# Designing an antibody Fv against a Vibrio protein

The target was a phosphopantetheine attachment site domain protein from Vibrio: MEERLLAIWMDVSQLDNIDRDMTVFELGLDSIKVIDISEQIYKEMKIRLEWEEFNVISTFNDTLSLLNEKKALLENA

The starting Fv, its heavy (H:) and light (L:) chains each numbered sequentially, was: VH: QVQLVQSGAEVKKPGASVKVSCKASGYIIGDYYTNWVRQAPGQGLEWMGEISRRDRFTYYDEKFQGRVTMTRDTSISTAYMELSRLRSDDTAVYYCARSDFGTPENRYYWGQGTTVTVSS VL: DIQMTQSPSFLSASVGDRVTITCRASQSVISYLAWYQQKPEKAPKRLIYKISTLDSGVPSRFSGSGSGTEFTLTISSLQPEDFATYYCQQYITPPETFGQGTKLEIK

Here is the predicted structure of the unmutated complex.
């Protein structure tokens, strides 16, 4: 999961390195790019993110923790 | 004002195909998901699949995989759902819906529905 | 696939009553639960998403609650225009799935 999420962040941000504790906004991205990241996550992982969970103040590390939690809940059916 | 207007009712024979159109106004169709949901007479709602924002991927329920194609033509603001190899249990009202999942607005709009009747 | 089961399937109530409809998921849907209203011969309309968030223009007498696998839709004071069929829906993972519906009739 972490490697795939990092690839999504780097692809959308066009950055070679990601500070994993910077917000999407601090990385220089806007709400359109937030939506693009959430869409790539849905396409690749089939996990939806609501705006309240993932927005311009979200970080890579926050998002990774959230996705790991959701994946565990979906797999424990 | 967001509005989705679907094509008219269709009567088909088993083995035929149907292509339902969904014309959007009040928004740019390529900026949103379009979902397709059907409802057989007297039955509940059944999700068929979706076509993504500009990302151009589709996701179909496995039940329809191989028989359904969802497309859109942004130049005429229209989404399409085509269902092939029709059978009598495909008789239903077919709805298009616009979703805006993962955005602050997160609105959901439905077309008026298109009745498709499959009978021999 | 996640199965959604509603109860009751049929409900009759009077104007002014407090009405509760329940929905159970076969596995956790976290908070990705929506409620729809459908009137005869009409398209569905989403009332609530994310368990408890009302869509724009939905009267405040509608509310949602629950978590994980158990959810409720409540109408605090039933109005004549609330005669409809109500569906819950999970949208956490595709294929999205609906409950079988609850038909609400006004006495």
């Amino acid at each position: 999961m972490e490697e795939r999420l990092l690839a999504i962040w780097m692809d959308v941000s066009q950055l070679d390195n990601i500070d994993r504790d910077m917000t999407v906004f601090e990385l220089g991205l806007d709400s359109i790019k937030v939506i693009d990241i959430s869409e790539q996550i849905y396409k690749e992982m089939k996990i939806r993110l609501e705006w309240e969970e993932f927005n311009v103040i979200s970080t890579f590390n926050d998002t990774l923790s959230l996705l790991n939690e959701k994946k565990a809940l979906l797999e424990n059916a | 004002q967001v509005q989705l207007v679907q094509s008219g009712a269709e009567v088909k024979k088993p083995g035929a195909s149907v292509k339902v159109s969904c014309k959007a106004s009040g928004y740019i169709i390529g900026d949103y998901y379009t979902n397709w949901v059907r409802q057989a007479p007297g039955q509940g709602l059944e999700w068929m699949g979706e076509i993504s924002r500009r990302d151009r991927f589709t996701y179909y329920d496995e039940k329809f995989q191989g028989r359904v194609t969802m497309t859109r033509d942004t130049s005429i603001s229209t989404a399409y759902m085509e269902l092939s190899r029709l059978r009598s249990d495909d008789t239903a009202v077919y709805y298009c819906a616009r979703s805006d999942f993962g955005t602050p607005e997160n609105r959901y709009y439905w077309g008026q529905g298109t009745t498709v009747t499959v009978s021999s | 696939d996640i199965q959604m089961t509603q109860s009751p399937s049929f409900l009759s109530a009077s104007v002014g009553d407090r009405v509760t409809i329940t929905c159970r998921a076969s596995q956790s849907v976290i908070s990705y639960l929506a409620w729809y209203q459908q009137k005869p011969e009409k398209a569905p309309k989403r009332l609530i998403y994310k368990i408890s968030t009302l869509d724009s223009g939905v009267p405040s007498r509608f509310s949602g609650s629950g978590s994980g696998t158990e959810f409720t839709l409540t109408i605090s004071s039933l109005q004549p225009e609330d005669f409809a069929t109500y569906y819950c829906q999970q949208y956490i993972t595709p294929p999205e799935t609906f409950g079988q519906g609850t038909k609400l009739e006004i006495k």

Every structure and binding effect here was computed rather than measured, and any of them may be mistaken.

## 1. A substitution in CDR-L1

We begin with L:Ile30 to Tyr, which came out level with the start in the prediction. Isoleucine had rested against the target's Lys70 and Leu73 (target residues carry no prefix). The larger tyrosine kept both, reached Leu66 and hydrogen-bonded to Glu69. Those extra contacts brought no clear advantage, so the start remained the running best.

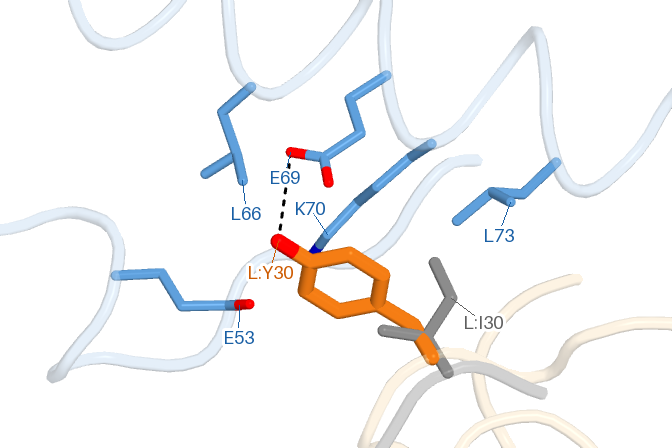
L:Ile30 to Tyr, with the old side chain gray, the new one orange, and target residues including Glu69, Lys70 and Leu73 blue. Each close-up shows one of several predicted models, with close polar atoms joined by dashes; some don't hold up in repeat predictions, and the text doesn't count them.

## 2. A substitution in CDR-H2

H:Glu50 to Gln left predicted binding about unchanged and was not kept. The neutral amide gave up a salt bridge to target Arg48 and a hydrogen bond to Tyr42. Meanwhile, L:Glu96 gained a hydrogen bond to Tyr42 and L:Ile92 a backbone bond to Arg48, which may have compensated.

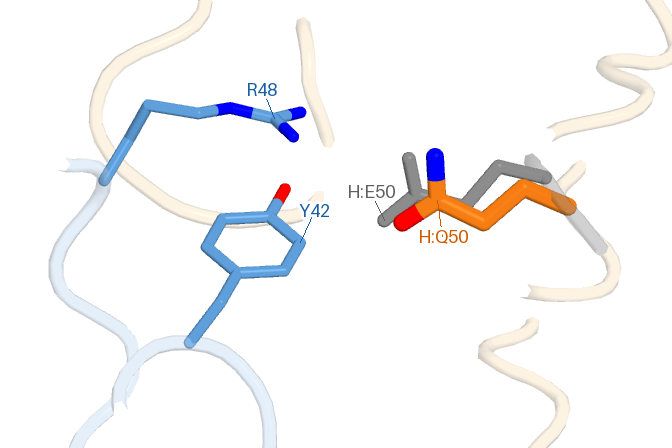
H:Glu50 to Gln beside target Tyr42 and Arg48.

## 3. A substitution in CDR-L3

With L:Pro94 to Ala, the prediction was a tie, and the running best stood. The proline ring had lain against target Tyr42 and Lys46, whereas alanine only grazed Tyr42. That packing was apparently dispensable.

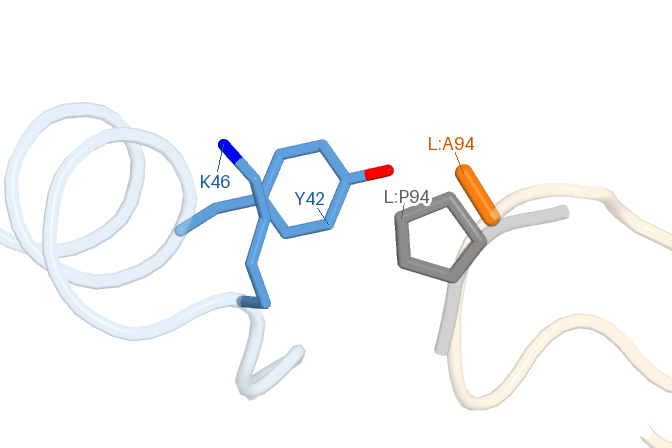
L:Pro94 to Ala near target Tyr42 and Lys46.

## 4. A substitution in CDR-H3

H:Phe101 to Ala made no real difference in silico and was set aside. Even alanine still touched target Arg48, and polar contacts appeared elsewhere, including a salt bridge from H:Arg53 to Asp36. The ring did not seem essential.

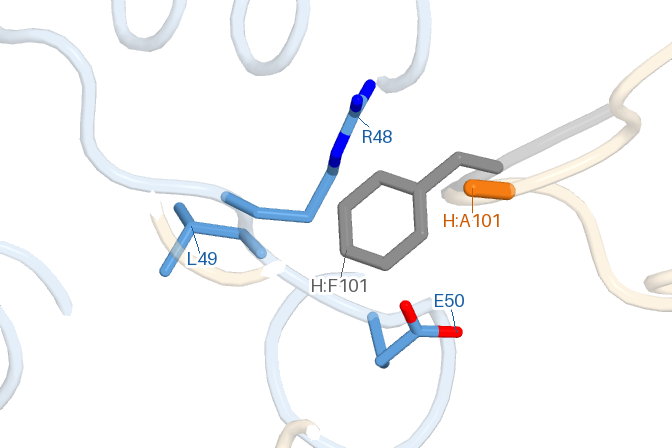
H:Phe101 to Ala with target Arg48, Leu49 and Glu50.

## 5. Substitutions in three loops

This design combined H:Phe57 to His, L:Lys50 to Asn, L:Ile92 to Val and L:Thr93 to Glu, and it was a poorer predicted binder. Histidine lost the phenylalanine's packing along the target helix, and valine loosened contact with Leu74. Gone too were the lysine's salt bridge to Glu52 and the threonine's hydrogen bond to the Lys46 backbone. Any of these could have mattered.

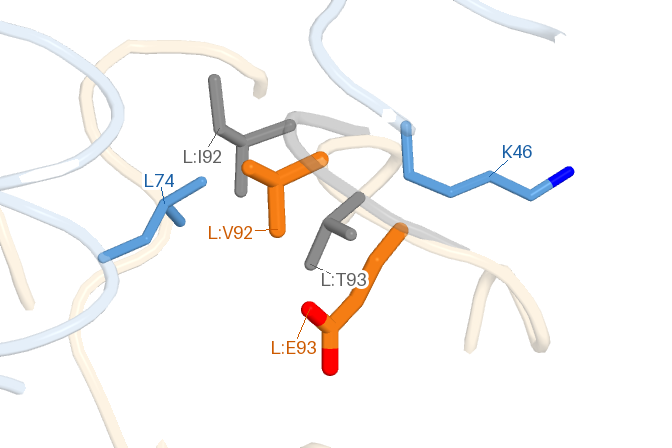
L:Ile92 to Val and L:Thr93 to Glu near target Lys46 and Leu74.

## 6. Heavy loops and light framework

Together, H:Ser52 to Thr, H:Arg53 to Tyr, H:Phe101 to Asn and L:Tyr49 to Trp came out far behind in the prediction. The complex could not be modelled reliably, leaving the new contacts unknown. Tyrosine could not have replaced the arginine's salt bridge to target Glu39, though that was only one possible cause.

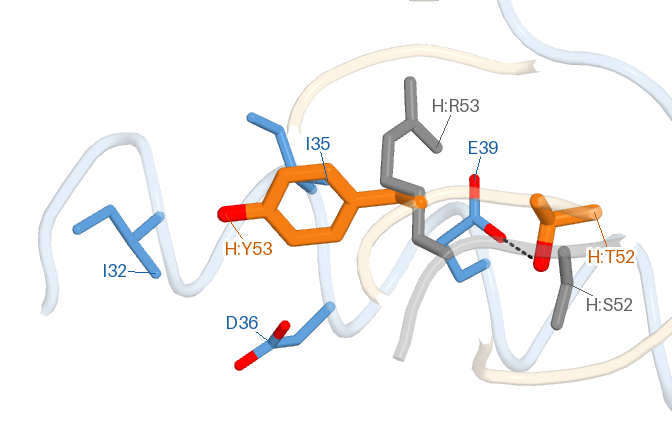
H:Arg53 to Tyr and H:Ser52 to Thr near target Ile35, Asp36 and Glu39.

## 7. CDR-H1, CDR-H3 and CDR-L3

H:Asp31 to Ser, H:Phe101 to Tyr, L:Pro94 to Leu and L:Glu96 to Tyr produced a large predicted loss. No dependable binding arrangement emerged. The two light-chain positions had faced target Tyr42, Lys46 and Arg48, so enlarging both may have crowded that patch, but neither substitution was tested alone.

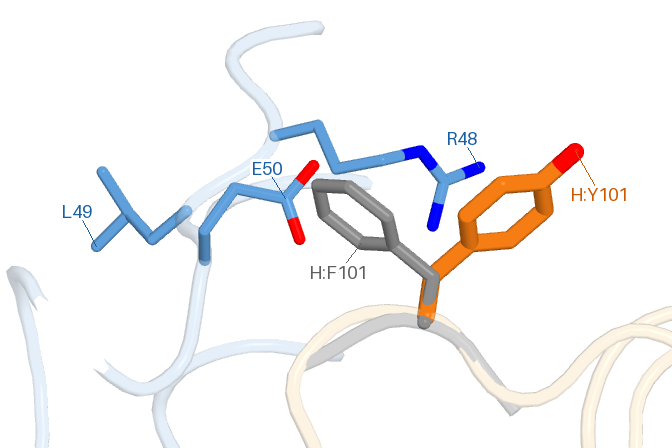
H:Phe101 to Tyr beside target Arg48, Leu49 and Glu50.

## 8. CDR-H1 and CDR-H2

The pair H:Tyr33 to Thr and H:Arg53 to Met underperformed in silico. Both original residues had held target Glu39, one by a hydrogen bond and the other by a salt bridge. The new placement was uncertain, but a short threonine and an uncharged methionine plausibly left that carboxylate without partners.

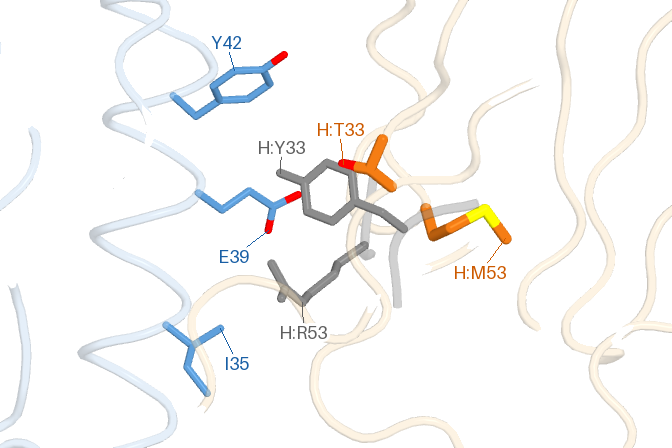
H:Tyr33 to Thr and H:Arg53 to Met with target Ile35, Glu39 and Tyr42.

## 9. CDR-H3, CDR-L1 and CDR-L3

Now consider H:Phe101 to Tyr, L:Ser28 to Gly, L:Ile30 to Tyr and L:Glu96 to Leu. This design came out ahead in the prediction and became the running best. H:Tyr101 touched target Glu50 as well as Arg48, the H:Gly102 backbone gained a hydrogen bond to Glu50, and L:Tyr30 spread along the helix from Leu66 to Leu73. L:Gly28 made only glancing contacts, and L:Leu96 gave up a salt bridge to Arg48. Since L:Tyr30 alone had only tied, the credit belonged to the combination.

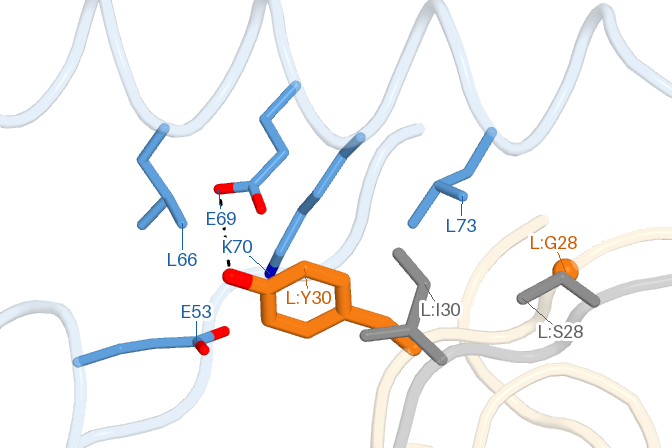
L:Ile30 to Tyr and L:Ser28 to Gly near target Leu66, Glu69, Lys70 and Leu73.

## 10. A threonine in CDR-L3

On that background, L:Thr93 to Ile was a far poorer predicted binder. Threonine had hydrogen-bonded to the backbone of target Lys46 and touched Leu74. Isoleucine, similarly branched but lacking the hydroxyl, probably lost the bond, although the model was too uncertain to show it.

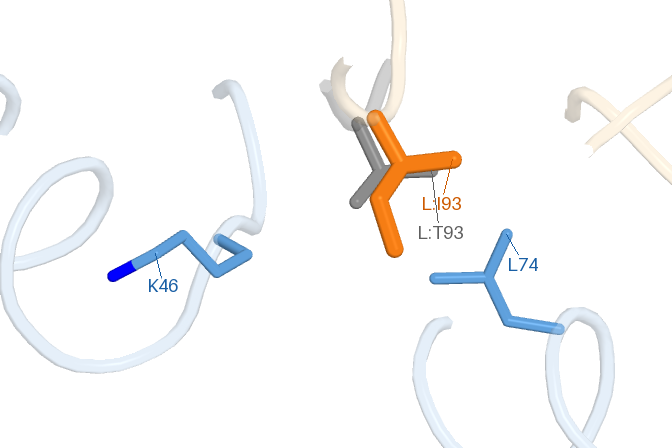
L:Thr93 to Ile with target Lys46 and Leu74.

## 11. A glutamate in CDR-H3

H:Glu105 to Val gave a predicted gain and was carried forward. Neither side chain made lasting contact with the target. Elsewhere, L:Tyr91 gained packing against Arg48 while L:Tyr32 lost a bond to its backbone, a trade that hardly explained the result. Removing negative charge may have eased repulsion from this acidic target.

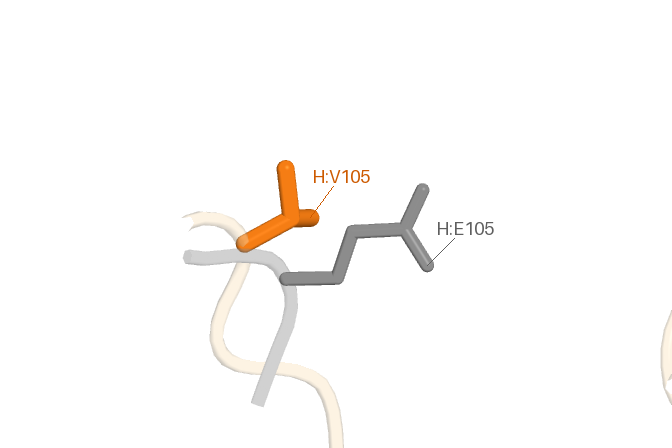
H:Glu105 to Val, with no target residue close enough to draw.

## 12. Across the heavy-chain loops

A large predicted loss followed H:Tyr33 to Ile, H:Phe57 to Asn, H:Tyr101 to Asp and H:Gly102 to Ile. There was no trustworthy complex to inspect. The design had removed three rings that contacted target Glu39, Tyr42, Lys43 and Arg48, added a negative charge and replaced the glycine bonded to Glu50, so the causes could not be separated.

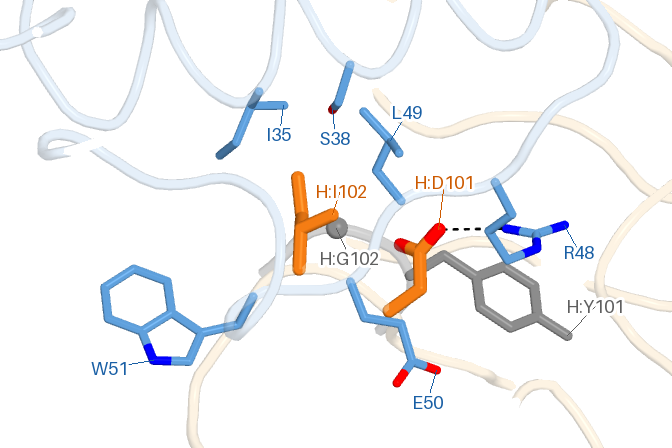
H:Gly102 to Ile and H:Tyr101 to Asp near target Arg48, Glu50 and Trp51.

## 13. Returning to CDR-L3

L:Thr93 to Ile, this time with H:Val105 present, underperformed heavily in silico. Again the antibody could not be placed with confidence. The repeat strengthened the inference that threonine's hydrogen bond to the target Lys46 backbone mattered.

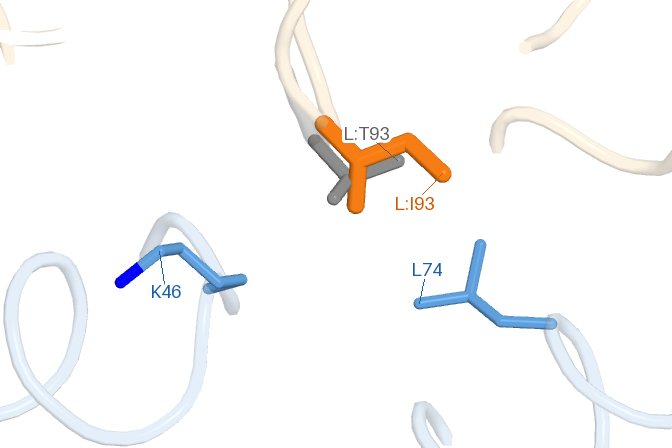
L:Thr93 to Ile beside target Lys46 and Leu74.

## 14. A proline in CDR-H3

H:Pro104 to Val came out behind in the prediction. Both residues leaned on target Trp51, so the contacts offered no explanation. Perhaps proline's constrained backbone had helped hold the loop in shape.

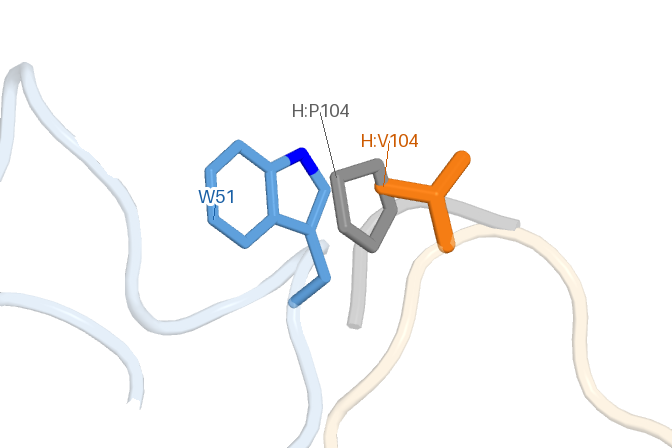
H:Pro104 to Val next to target Trp51.

## 15. The two ends of CDR-H3

With H:Ser99 to Ala and H:Arg107 to Ser, the design outperformed the running best in silico and replaced it. Neither position steadily touched the target, before or after. An indirect effect on loop shape was possible. Notice that a positive charge was removed here, so net charge alone was no guide.

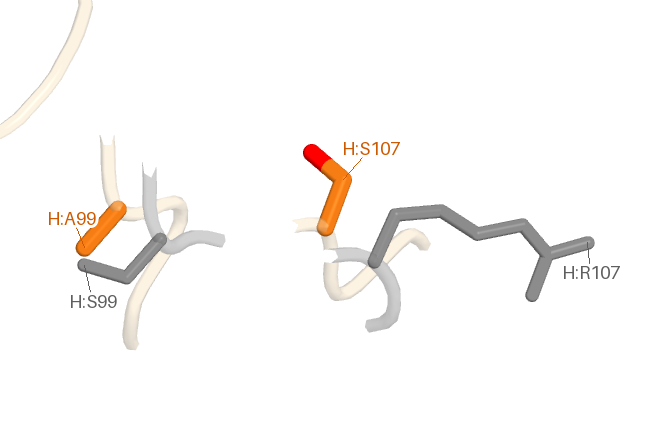
H:Ser99 to Ala and H:Arg107 to Ser, with no target residue near enough to show.

## 16. CDR-H3 and CDR-L3

H:Gly102 to Met, H:Thr103 to Trp, L:Pro94 to Trp and L:Leu96 to Trp added up to a predicted loss. Methionine made new contacts, including a backbone bond to target Trp51, and L:Trp94 hydrogen-bonded to Tyr42. However, the glycine's bond to target Glu50 disappeared, as did the salt bridge from H:Glu50 to Arg48. The added bulk may have displaced more useful interactions than it made.

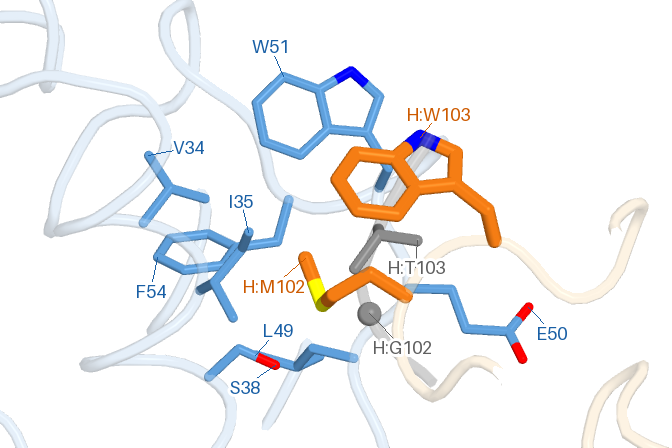
H:Gly102 to Met and H:Thr103 to Trp near target Ile35, Ser38, Glu50 and Trp51.

## 17. A glycine in CDR-H3

H:Gly102 to Ala, on its own, fell far behind in the prediction. One added methyl group cost the backbone bond to target Glu50 and, again, the H:Glu50 salt bridge to Arg48. The loop may have needed a conformation favored by glycine. Alanine also lacked the new contacts that perhaps cushioned the methionine design.

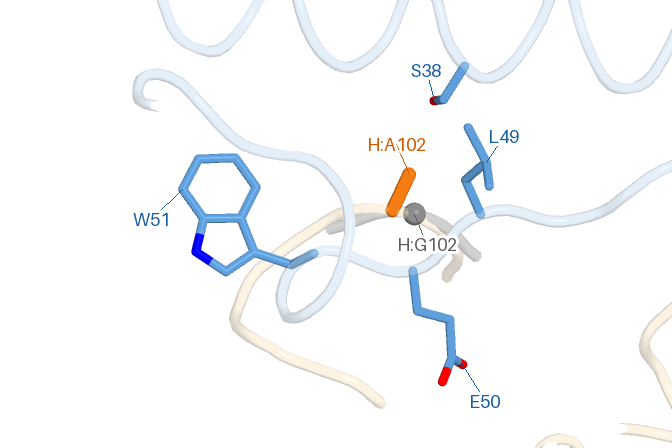
H:Gly102 to Ala with target Ser38, Leu49, Glu50 and Trp51.

## 18. A glycine in CDR-L1

L:Gly28 to Ser, restoring the starting residue, made a better predicted binder and was kept. Serine had no stable target contact. L:Tyr30 gained a hydrogen bond to the backbone of target Glu69, but L:Gln27 and L:Tyr32 each lost one elsewhere, so the contacts did not clearly account for the gain.

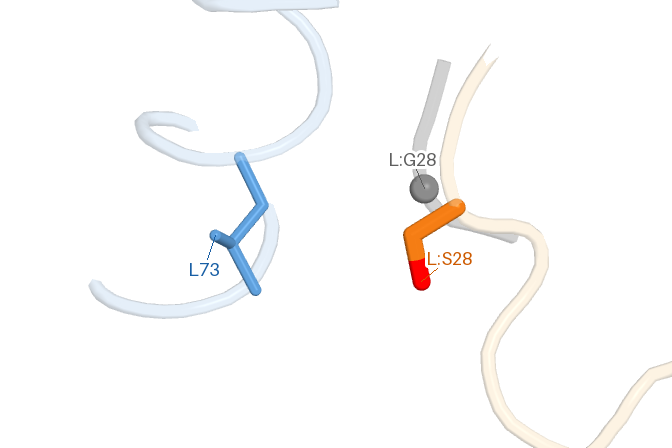
L:Gly28 to Ser near target Leu73.

## What the predictions favored

Design 18 was the overall best, far ahead of the start in the prediction: VH: QVQLVQSGAEVKKPGASVKVSCKASGYIIGDYYTNWVRQAPGQGLEWMGEISRRDRFTYYDEKFQGRVTMTRDTSISTAYMELSRLRSDDTAVYYCARADYGTPVNSYYWGQGTTVTVSS VL: DIQMTQSPSFLSASVGDRVTITCRASQSVYSYLAWYQQKPEKAPKRLIYKISTLDSGVPSRFSGSGSGTEFTLTISSLQPEDFATYYCQQYITPPLTFGQGTKLEIK

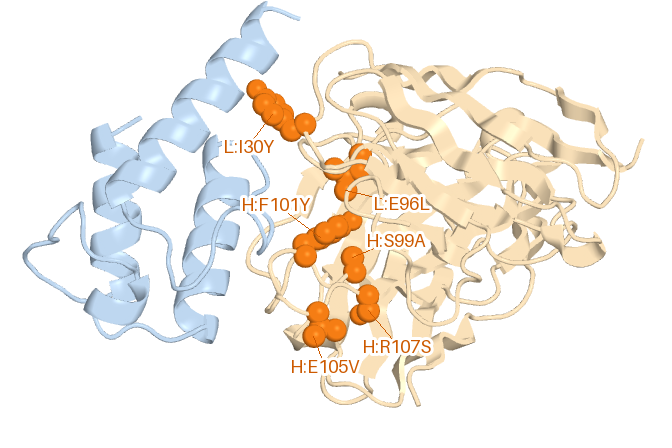
The final complex, with the target pale blue, the binder pale orange and side chains that differ from the start as orange spheres.

It carried H:Ser99 to Ala, H:Phe101 to Tyr, H:Glu105 to Val, H:Arg107 to Ser, L:Ile30 to Tyr and L:Glu96 to Leu.

So what did this target want? The predictions favored a hydrogen-bond donor and a positive charge at target Glu39, supplied by H:Tyr33 and H:Arg53, with aromatic H:Phe57 and H:Tyr59 against Tyr42. Along the target loop from Lys46 to Glu53, they favored hydrogen bonds, most clearly from L:Thr93 and the H:Gly102 backbone. L:Tyr32, L:Tyr91 and H:Tyr101 lined that loop, H:Pro104 met Trp51, and H:Glu50 and L:Lys50 matched the charges of Arg48 and Glu52. L:Tyr30 covered the neighboring helix.

Away from direct contact, the predictions favored uncharged H:Val105 and the small pair H:Ala99 and H:Ser107. They argued against stripping Glu39 of its partners, adding several bulky residues at the center of the interface, losing the hydroxyl of L:Thr93, or replacing H:Gly102 or H:Pro104.